Side-chain swaps in a nanobody against a YCII-related protein

The binder, a nanobody, covers a largely helical surface of a bacterial YCII-related domain-containing protein, where charged and polar side chains lie among methionines, aromatic rings and neighbouring loops.

Target sequence: MKRFLATYMGSPNSSKKAEWDKLPEEQRKSLEKAGMEAWQKWGQEHHKAIVDMGAPIGKTKLANKDGISNSHNMITAFTVVEAESHEAAAKMFVNHPHFTIFPGESVEIMECLPMPTQK

Starting nanobody: QVQLQESGGGSVQAGGSLRLSCVASGSVTYIINADWYRQAPGKQRELVAGINFFGKLDYGDFVKGRFTISRDNAKNTVYLQMDSLKPEDTAVYYCAALLLLTGGKFGNYWGHGTQVTVSS

A model of the two together, with the target as the first chain:
């Protein structure tokens, strides 16, 4: 089994997010609840393959040659999964609630490459 | 105003049972994950039970099958069923949870605690 990092990508400036933000509060709350229920069912369906369910991602600090500053990126959450192949890992996220119910853009799936040295 | 409120604590004799509830109230859309912690006087806070978003359960070693965590998403409530209580279980029990708030933001919250006292 190989390990894969899945990142839930979103954009605060997308037209999809803009339309979501215009929804009446009760309608948005109903969709948020439905989305969380669907996401929870997705996780239960794939429970054997989930290594780390992940978490929503908070604020970003950037560390570089100039020190530490505030920044941002498009990652909104993450999950770590196991699968036999990259394609098998990616197939787990087809029709995921992140982009089918919530105004997320996509999920990006990348292999966590094994370290070459065990000692 | 968002808060977690524990209830169901109290005094019981050894071997008895209690059921704790933790209700998330205010502008809360969903409980993402939740934990129960306990703290006895002079001791460090310790994990009793946790339930993550996908339903994976975690229990402190001292629980030994006596306690069960569960949730009711419709009521924004998390439960701790405590059976076969021992005097060593005497502590203040705290609920902690990651919540999805109305408007799409997430926040971590702690309840105020509920006292459980087990007499021999």
């Amino acid at each position: 089994m190989k390990r894969f990092l899945a990142t839930y990508m979103g954009s605060p400036n997308s037209s999809k997010k803009a339309e979501w933000d215009k929804l009446p509060e009760e309608q948005r709350k109903s969709l948020e609840k439905a989305g969380m229920e669907a996401w929870q069912k997705w996780g239960q369906e794939h429970h054997k393959a989930i290594v780390d369910m992940g978490a929503p991602i908070g604020k970003t600090k950037l560390a570089n040659k100039d020190g530490i500053s505030n920044s941002h990126n498009m990652i909104t959450a993450f999950t770590v999964v196991e699968a036999e192949s990259h394609e098998a890992a990616a197939k787990m996220f087809v029709n995921h609630p992140h982009f089918t119910i919530f105004p997320g853009e996509s999920v990006e799936i990348m292999e966590c490459l094994p370290m070459p040295t065990q000692k | 105003q968002v808060q977690l409120q524990e209830s169901g604590g109290g005094s019981v004799q050894a071997g008895g049972s209690l059921r704790l509830s933790c209700v998330a109230s205010g502008s809360v859309t969903y409980i993402i994950n939740a934990d129960w912690y306990r703290q006895a006087p002079g001791k460090q806070r310790e994990l009793v039970a946790g339930i993550n978003f996908f339903g994976k359960l975690d229990y402190g070693d001292f629980v030994k099958g006596r306690f069960t965590i569960s949730r009711d998403n419709a009521k924004n409530t998390v439960y701790l069923q405590m059976d076969s209580l021992k005097p060593e279980d005497t502590a203040v029990y705290y609920c902690a949870a990651l919540l999805l708030l109305t408007g799409g933001k997430f926040g971590n919250y702690w309840g105020h605690g509920t006292q459980v006292t087990v007499s021999s």

All structures and binding effects here are computed, not measured. Residues are numbered sequentially along each chain, without an antibody numbering scheme. Swaps are always in the binder, and target residues are marked as such. Each mutant is built on and compared with the parent, the best design so far.

(1) G103K/G104N changes two CDR3 glycines: G103 grazes target R28 and E32, and G104 makes a backbone hydrogen bond to target E32. Predicted binding is worse than the parent's. K103 packs on target R28 and takes over the hydrogen bond, but N104 hardly reaches the target and binder T102 leaves target E25. The new side chains may disturb the loop.

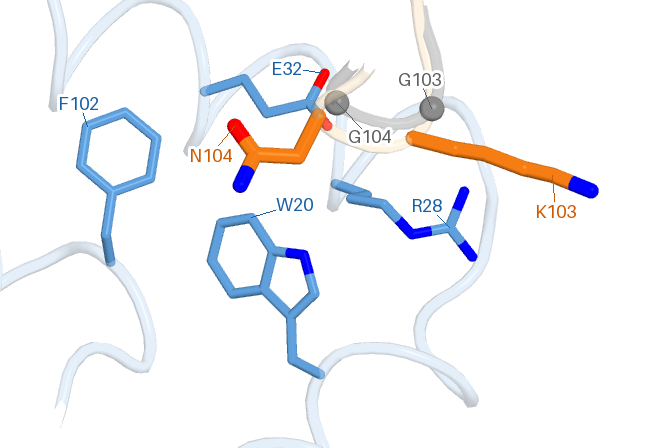
G103K/G104N near target R28 and E32, with old side chains gray, new ones orange and target residues blue. The close-ups each come from a single predicted structure, whose polar contacts are dashed; the discussion ignores those that don't recur across predictions.

(2) T29V/G104L replaces a CDR1 threonine that contacts target E32 and K33, hydrogen-bonding to the former, and the same G104. The variant shows better predicted binding and becomes the parent. V29 keeps the packing without the hydrogen bond. L104 retains its backbone bond and settles against target W20, E32, F102 and P103, while binder G103 also bonds to target E32. Covering this largely nonpolar patch plausibly helps, though neither swap is tested alone.

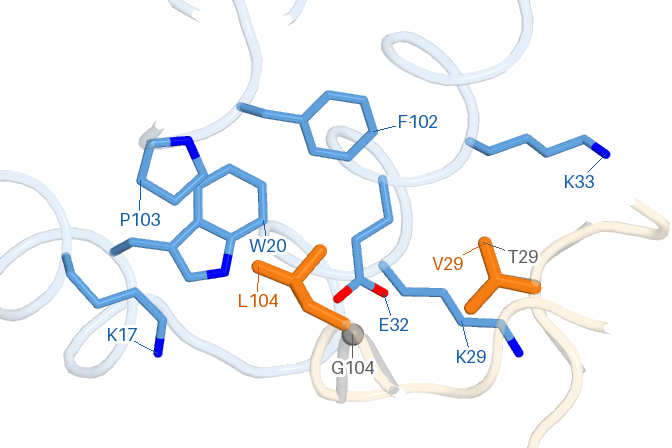
T29V/G104L with target W20, E32, K33, F102 and P103.

(3) F53A removes a CDR2 ring that rests on target M36, W39, Q40 and M53, at a position whose backbone hydrogen-bonds to target Q40. The computed effect on binding is strongly negative. A53 only brushes the surface, and binder Y30, F54 and N73 also lose contacts with target Q40. Alanine appears too small to fill the site.

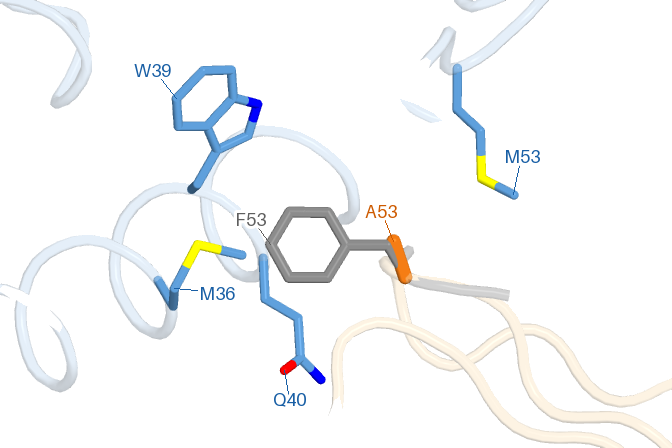
F53A with target M36, W39, Q40 and M53.

(4) V28D puts a charge on a CDR1 residue that just reaches target K29. Relative to the parent, predicted binding deteriorates. D28 forms a salt bridge with target K29 but sits near the negative target E25, and binder V29 loses its packing on target E32 and K33. Repulsion and lost packing probably outweigh the bridge.

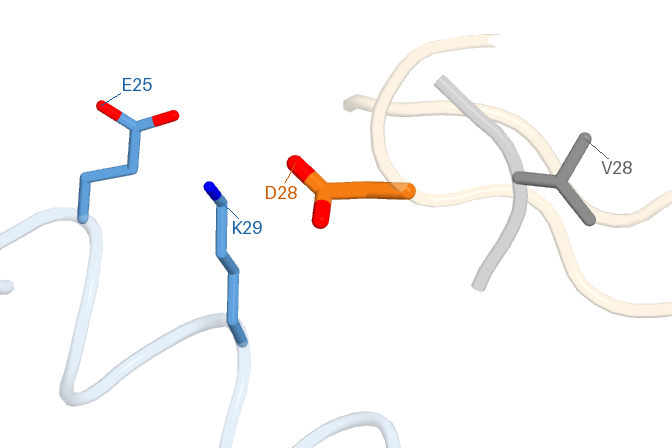
V28D with target E25 and K29.

(5) I32M/N52F alters a CDR1 residue in slight contact with target M36 and a CDR2 residue lying against target M53. Against the parent, it likely loses heavily on binding. Both new side chains pack on those methionines, but binder Y30 loses its packing on target Q40, and framework N73 its hydrogen bond there. The added bulk may displace these neighbours.

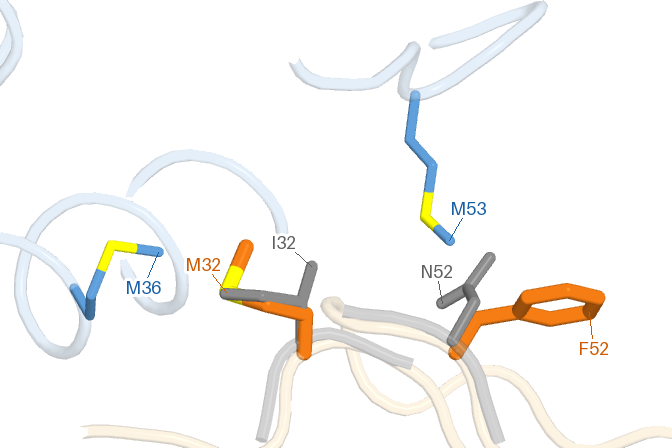
I32M/N52F with target M36 and M53.

(6) I32V/F53L shortens the isoleucine beside target M36 and replaces the ring on target M36, W39, Q40 and M53. The mutant is predicted to bind better and is carried forward. V32 remains marginal, and L53 keeps the same partners and backbone bond, so an aromatic ring seems unnecessary here. The contacts do not explain the gain, and neither swap can take sole credit.

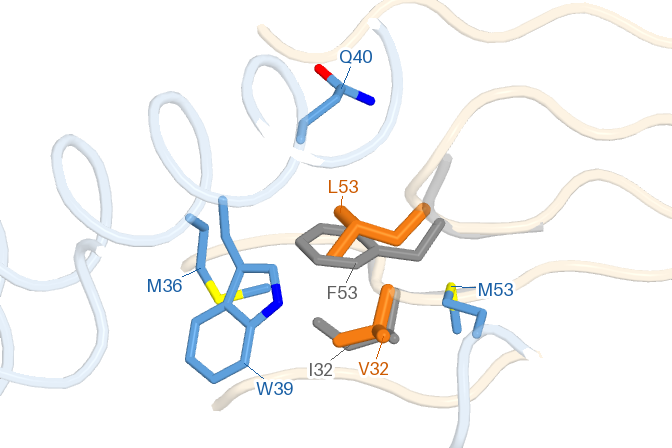
I32V/F53L with target M36, W39, Q40 and M53.

(7) V29H/L53S replaces the valine on target K29, E32 and K33 and the leucine on target M36, W39, Q40 and M53. This variant shows far poorer predicted binding, and no reliable pose emerges. A small side chain at binder position 53 echoes F53A, although the histidine may also contribute.

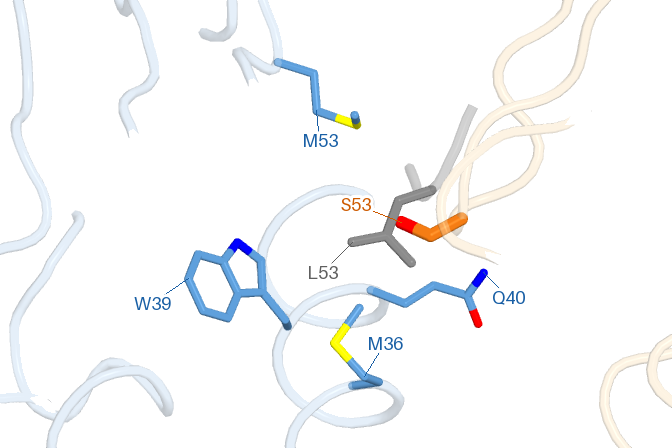
L53S, laid onto the parent's pose, with target M36, W39, Q40 and M53.

(8) Y30F/F54L changes a CDR1 tyrosine that packs on target M36 and E37 and hydrogen-bonds to target Q40, and a CDR2 ring contacting target W39, Q40, W42, G43, I50 and M53. The computed outcome is negative for binding. F30 keeps the packing but lacks the bonding hydroxyl, while L54 reaches only target G43, I50 and M53. Either loss could be responsible.

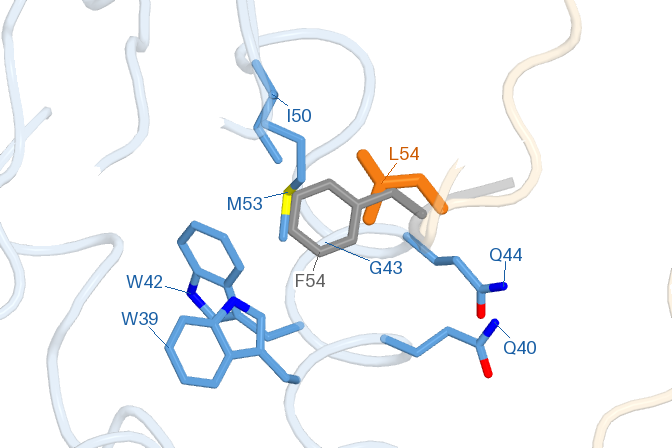
F54L with target W39, Q40, W42, G43, I50 and M53.

(9) F54R exchanges that same ring, lodged by target W39, W42 and I50, for arginine. Predicted binding falls sharply, and the binder cannot be placed with confidence. Burying a charge in this mostly hydrophobic pocket is probably costly.

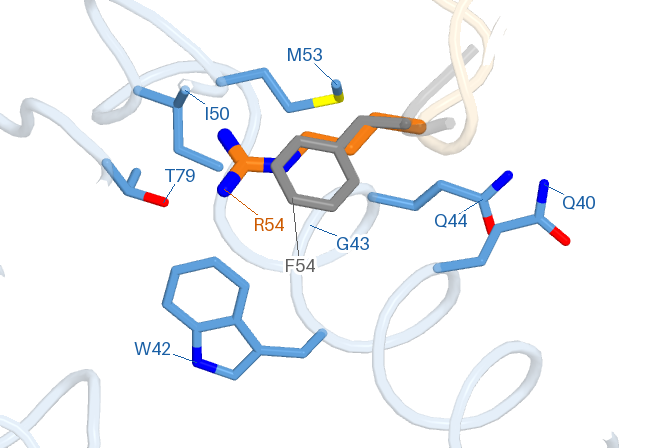
F54R, laid onto the parent's pose, with target W42, I50 and M53.

(10) F106N replaces a CDR3 phenylalanine whose one packing partner is target P56. The mutant likely loses to the parent on binding by a wide margin, and its pose is uncertain. Aromatic rings stack well on proline, which a small amide cannot imitate; the ring may also support CDR3 itself.

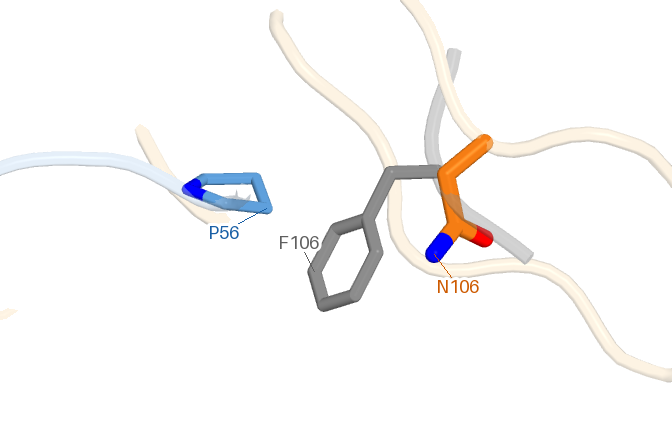
F106N, laid onto the parent's pose, with target P56.

(11) L100F enlarges a CDR3 residue that touches target M36. Modelled binding is better, and this mutant becomes the parent. F100 keeps that contact and adds target E32 and F102, while binder Y30 regains packing on target Q40. The broader ring seems to fill space that leucine leaves open.

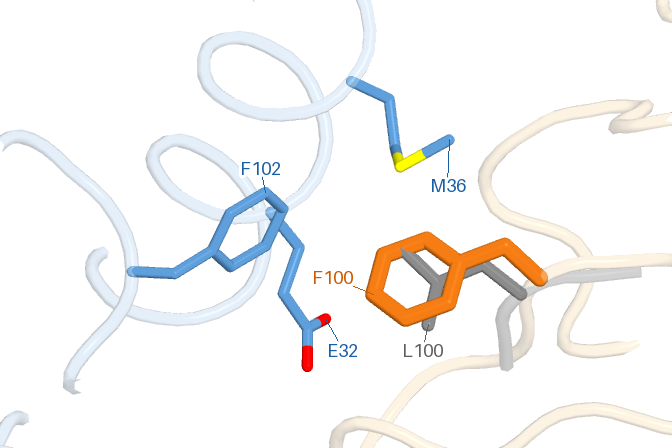
L100F with target E32, M36 and F102.

(12) F106Q substitutes glutamine for the ring on target P56. The variant shows much poorer predicted binding, with no dependable pose. The longer amide fails to stand in just as asparagine does, suggesting a need for a ring or a large nonpolar face.

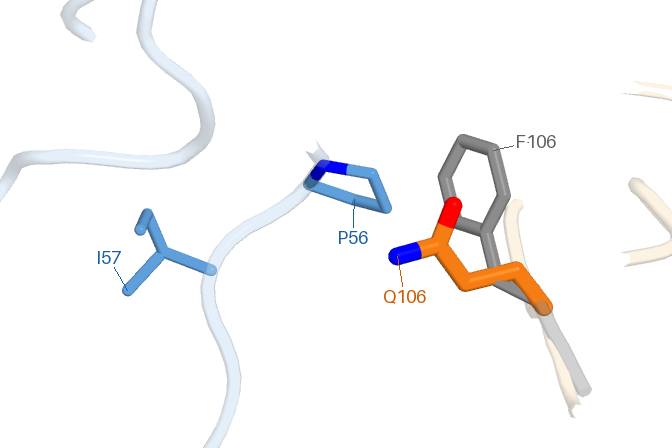
F106Q, laid onto the parent's pose, with target P56 and I57.

(13) F54Y/F100L adds a hydroxyl to the ring by target W39, W42 and I50, and returns the residue on target E32, M36 and F102 to leucine. The computed result is strongly negative for binding. Y54 keeps its packing and hydrogen-bonds to target W39, while L100 retains only target M36. The drop exceeds the gain in mutant 11, hinting that the pocket accommodates a hydroxyl poorly despite the new bond.

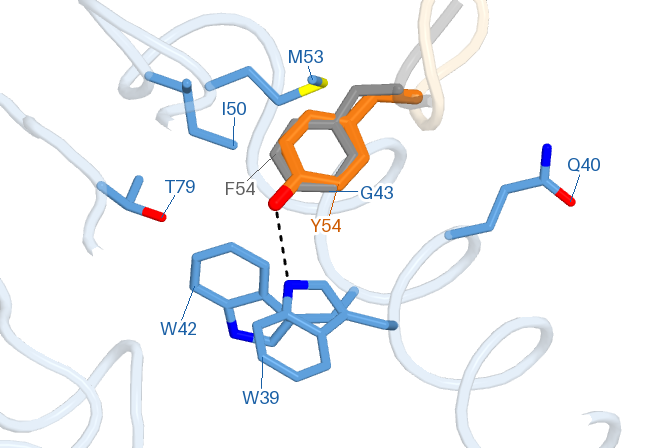
F54Y with target W39, W42, I50 and M53.

(14) F100L/F106Y pairs the same reversion, at the residue spanning target E32, M36 and F102, with a hydroxyl on the ring over target P56. Relative to the parent, expected binding weakens. L100 again touches only target M36, whereas Y106 stays on the proline. The reversion could explain the loss, so tyrosine may be tolerated.

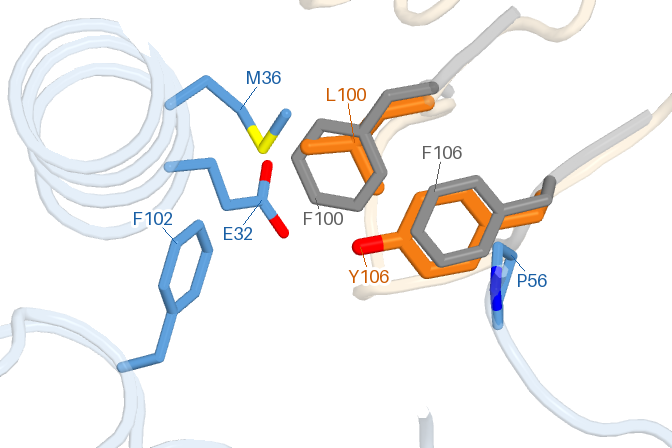
F100L/F106Y with target E32, M36, P56 and F102.

(15) N52F/F54Y changes the asparagine on target M53 and the nearby ring in the pocket by target W39 and W42. It likely loses to the parent on binding by a large amount. F52 finds no stable contact, and Y54 keeps only target G43, I50 and M53. Two enlarged residues may crowd CDR2, but their effects cannot be separated.

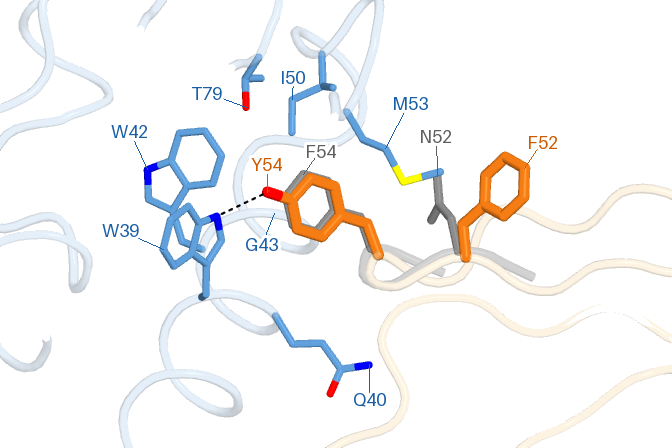
N52F/F54Y with target W39, W42, G43, I50 and M53.

(16) F54V shrinks the residue that spans target W39, Q40, W42, G43, I50 and M53. Modelled binding is far worse. V54 meets only target G43, Q44 and M53, and binder N52 and L53 lose their hold on target M53. Valine is nonpolar but apparently too short to reach the tryptophans.

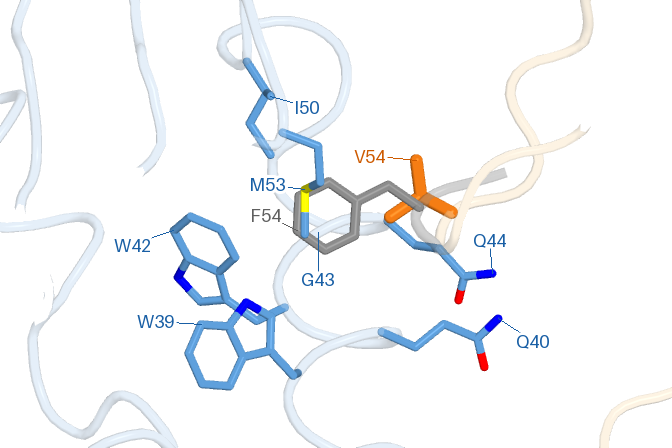
F54V with target W39, W42, G43, Q44 and M53.

(17) V29Y/L104F puts rings in place of the valine on target E32 and K33 and the leucine on target K17, W20, E32, F102 and P103. The variant shows far poorer predicted binding and has no trustworthy pose. One or both rings may be too bulky.

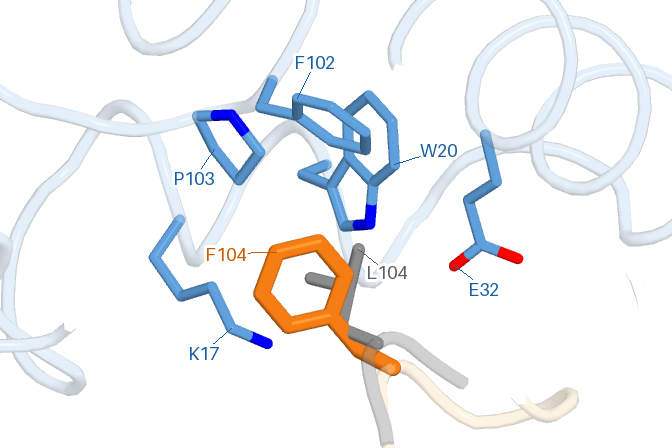
L104F, laid onto the parent's pose, with target K17, W20, E32, F102 and P103.

The best design is mutant 11, which carries T29V/I32V/F53L/L100F/G104L. It is predicted to bind far better than the starting nanobody, with a confidently modelled interface.

Final nanobody: QVQLQESGGGSVQAGGSLRLSCVASGSVVYIVNADWYRQAPGKQRELVAGINLFGKLDYGDFVKGRFTISRDNAKNTVYLQMDSLKPEDTAVYYCAALLFLTGLKFGNYWGHGTQVTVSS

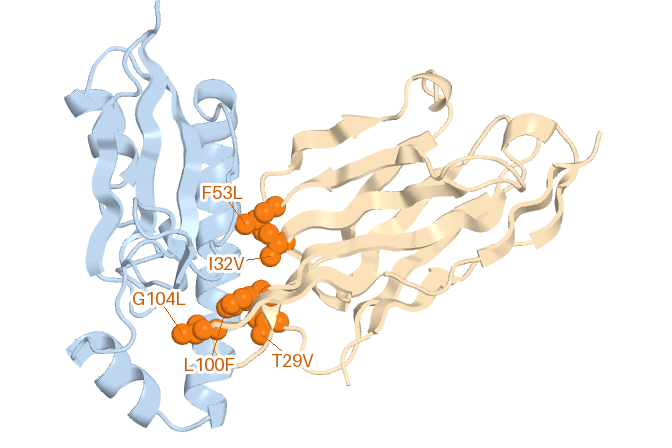
The final complex, target pale blue and binder pale orange, with side chains that differ from the start as orange spheres.

The predictions favor closely fitted hydrophobic side chains on CDR2 and CDR3. Binder position 54 suits phenylalanine, against target W39, W42 and I50, and position 53 suits leucine or phenylalanine, against target M36 and M53. Position 100 prefers phenylalanine, bridging target M36 and F102, and position 106 appears to need a ring on target P56. Leucine at 104, by target W20 and P103, and valine at 29 are supported as a pair. Hydrogen bonds from binder Y30, N73 and the L53 backbone to target Q40, and from the CDR3 backbone to target E32, complete the interface.

The predictions disfavor small residues at binder position 53, smaller or charged ones at 54, amides at 106 and aspartate at 28. Tyrosine at 54 and rings at 29, 52 or 104 also look risky, though these appear only in paired swaps.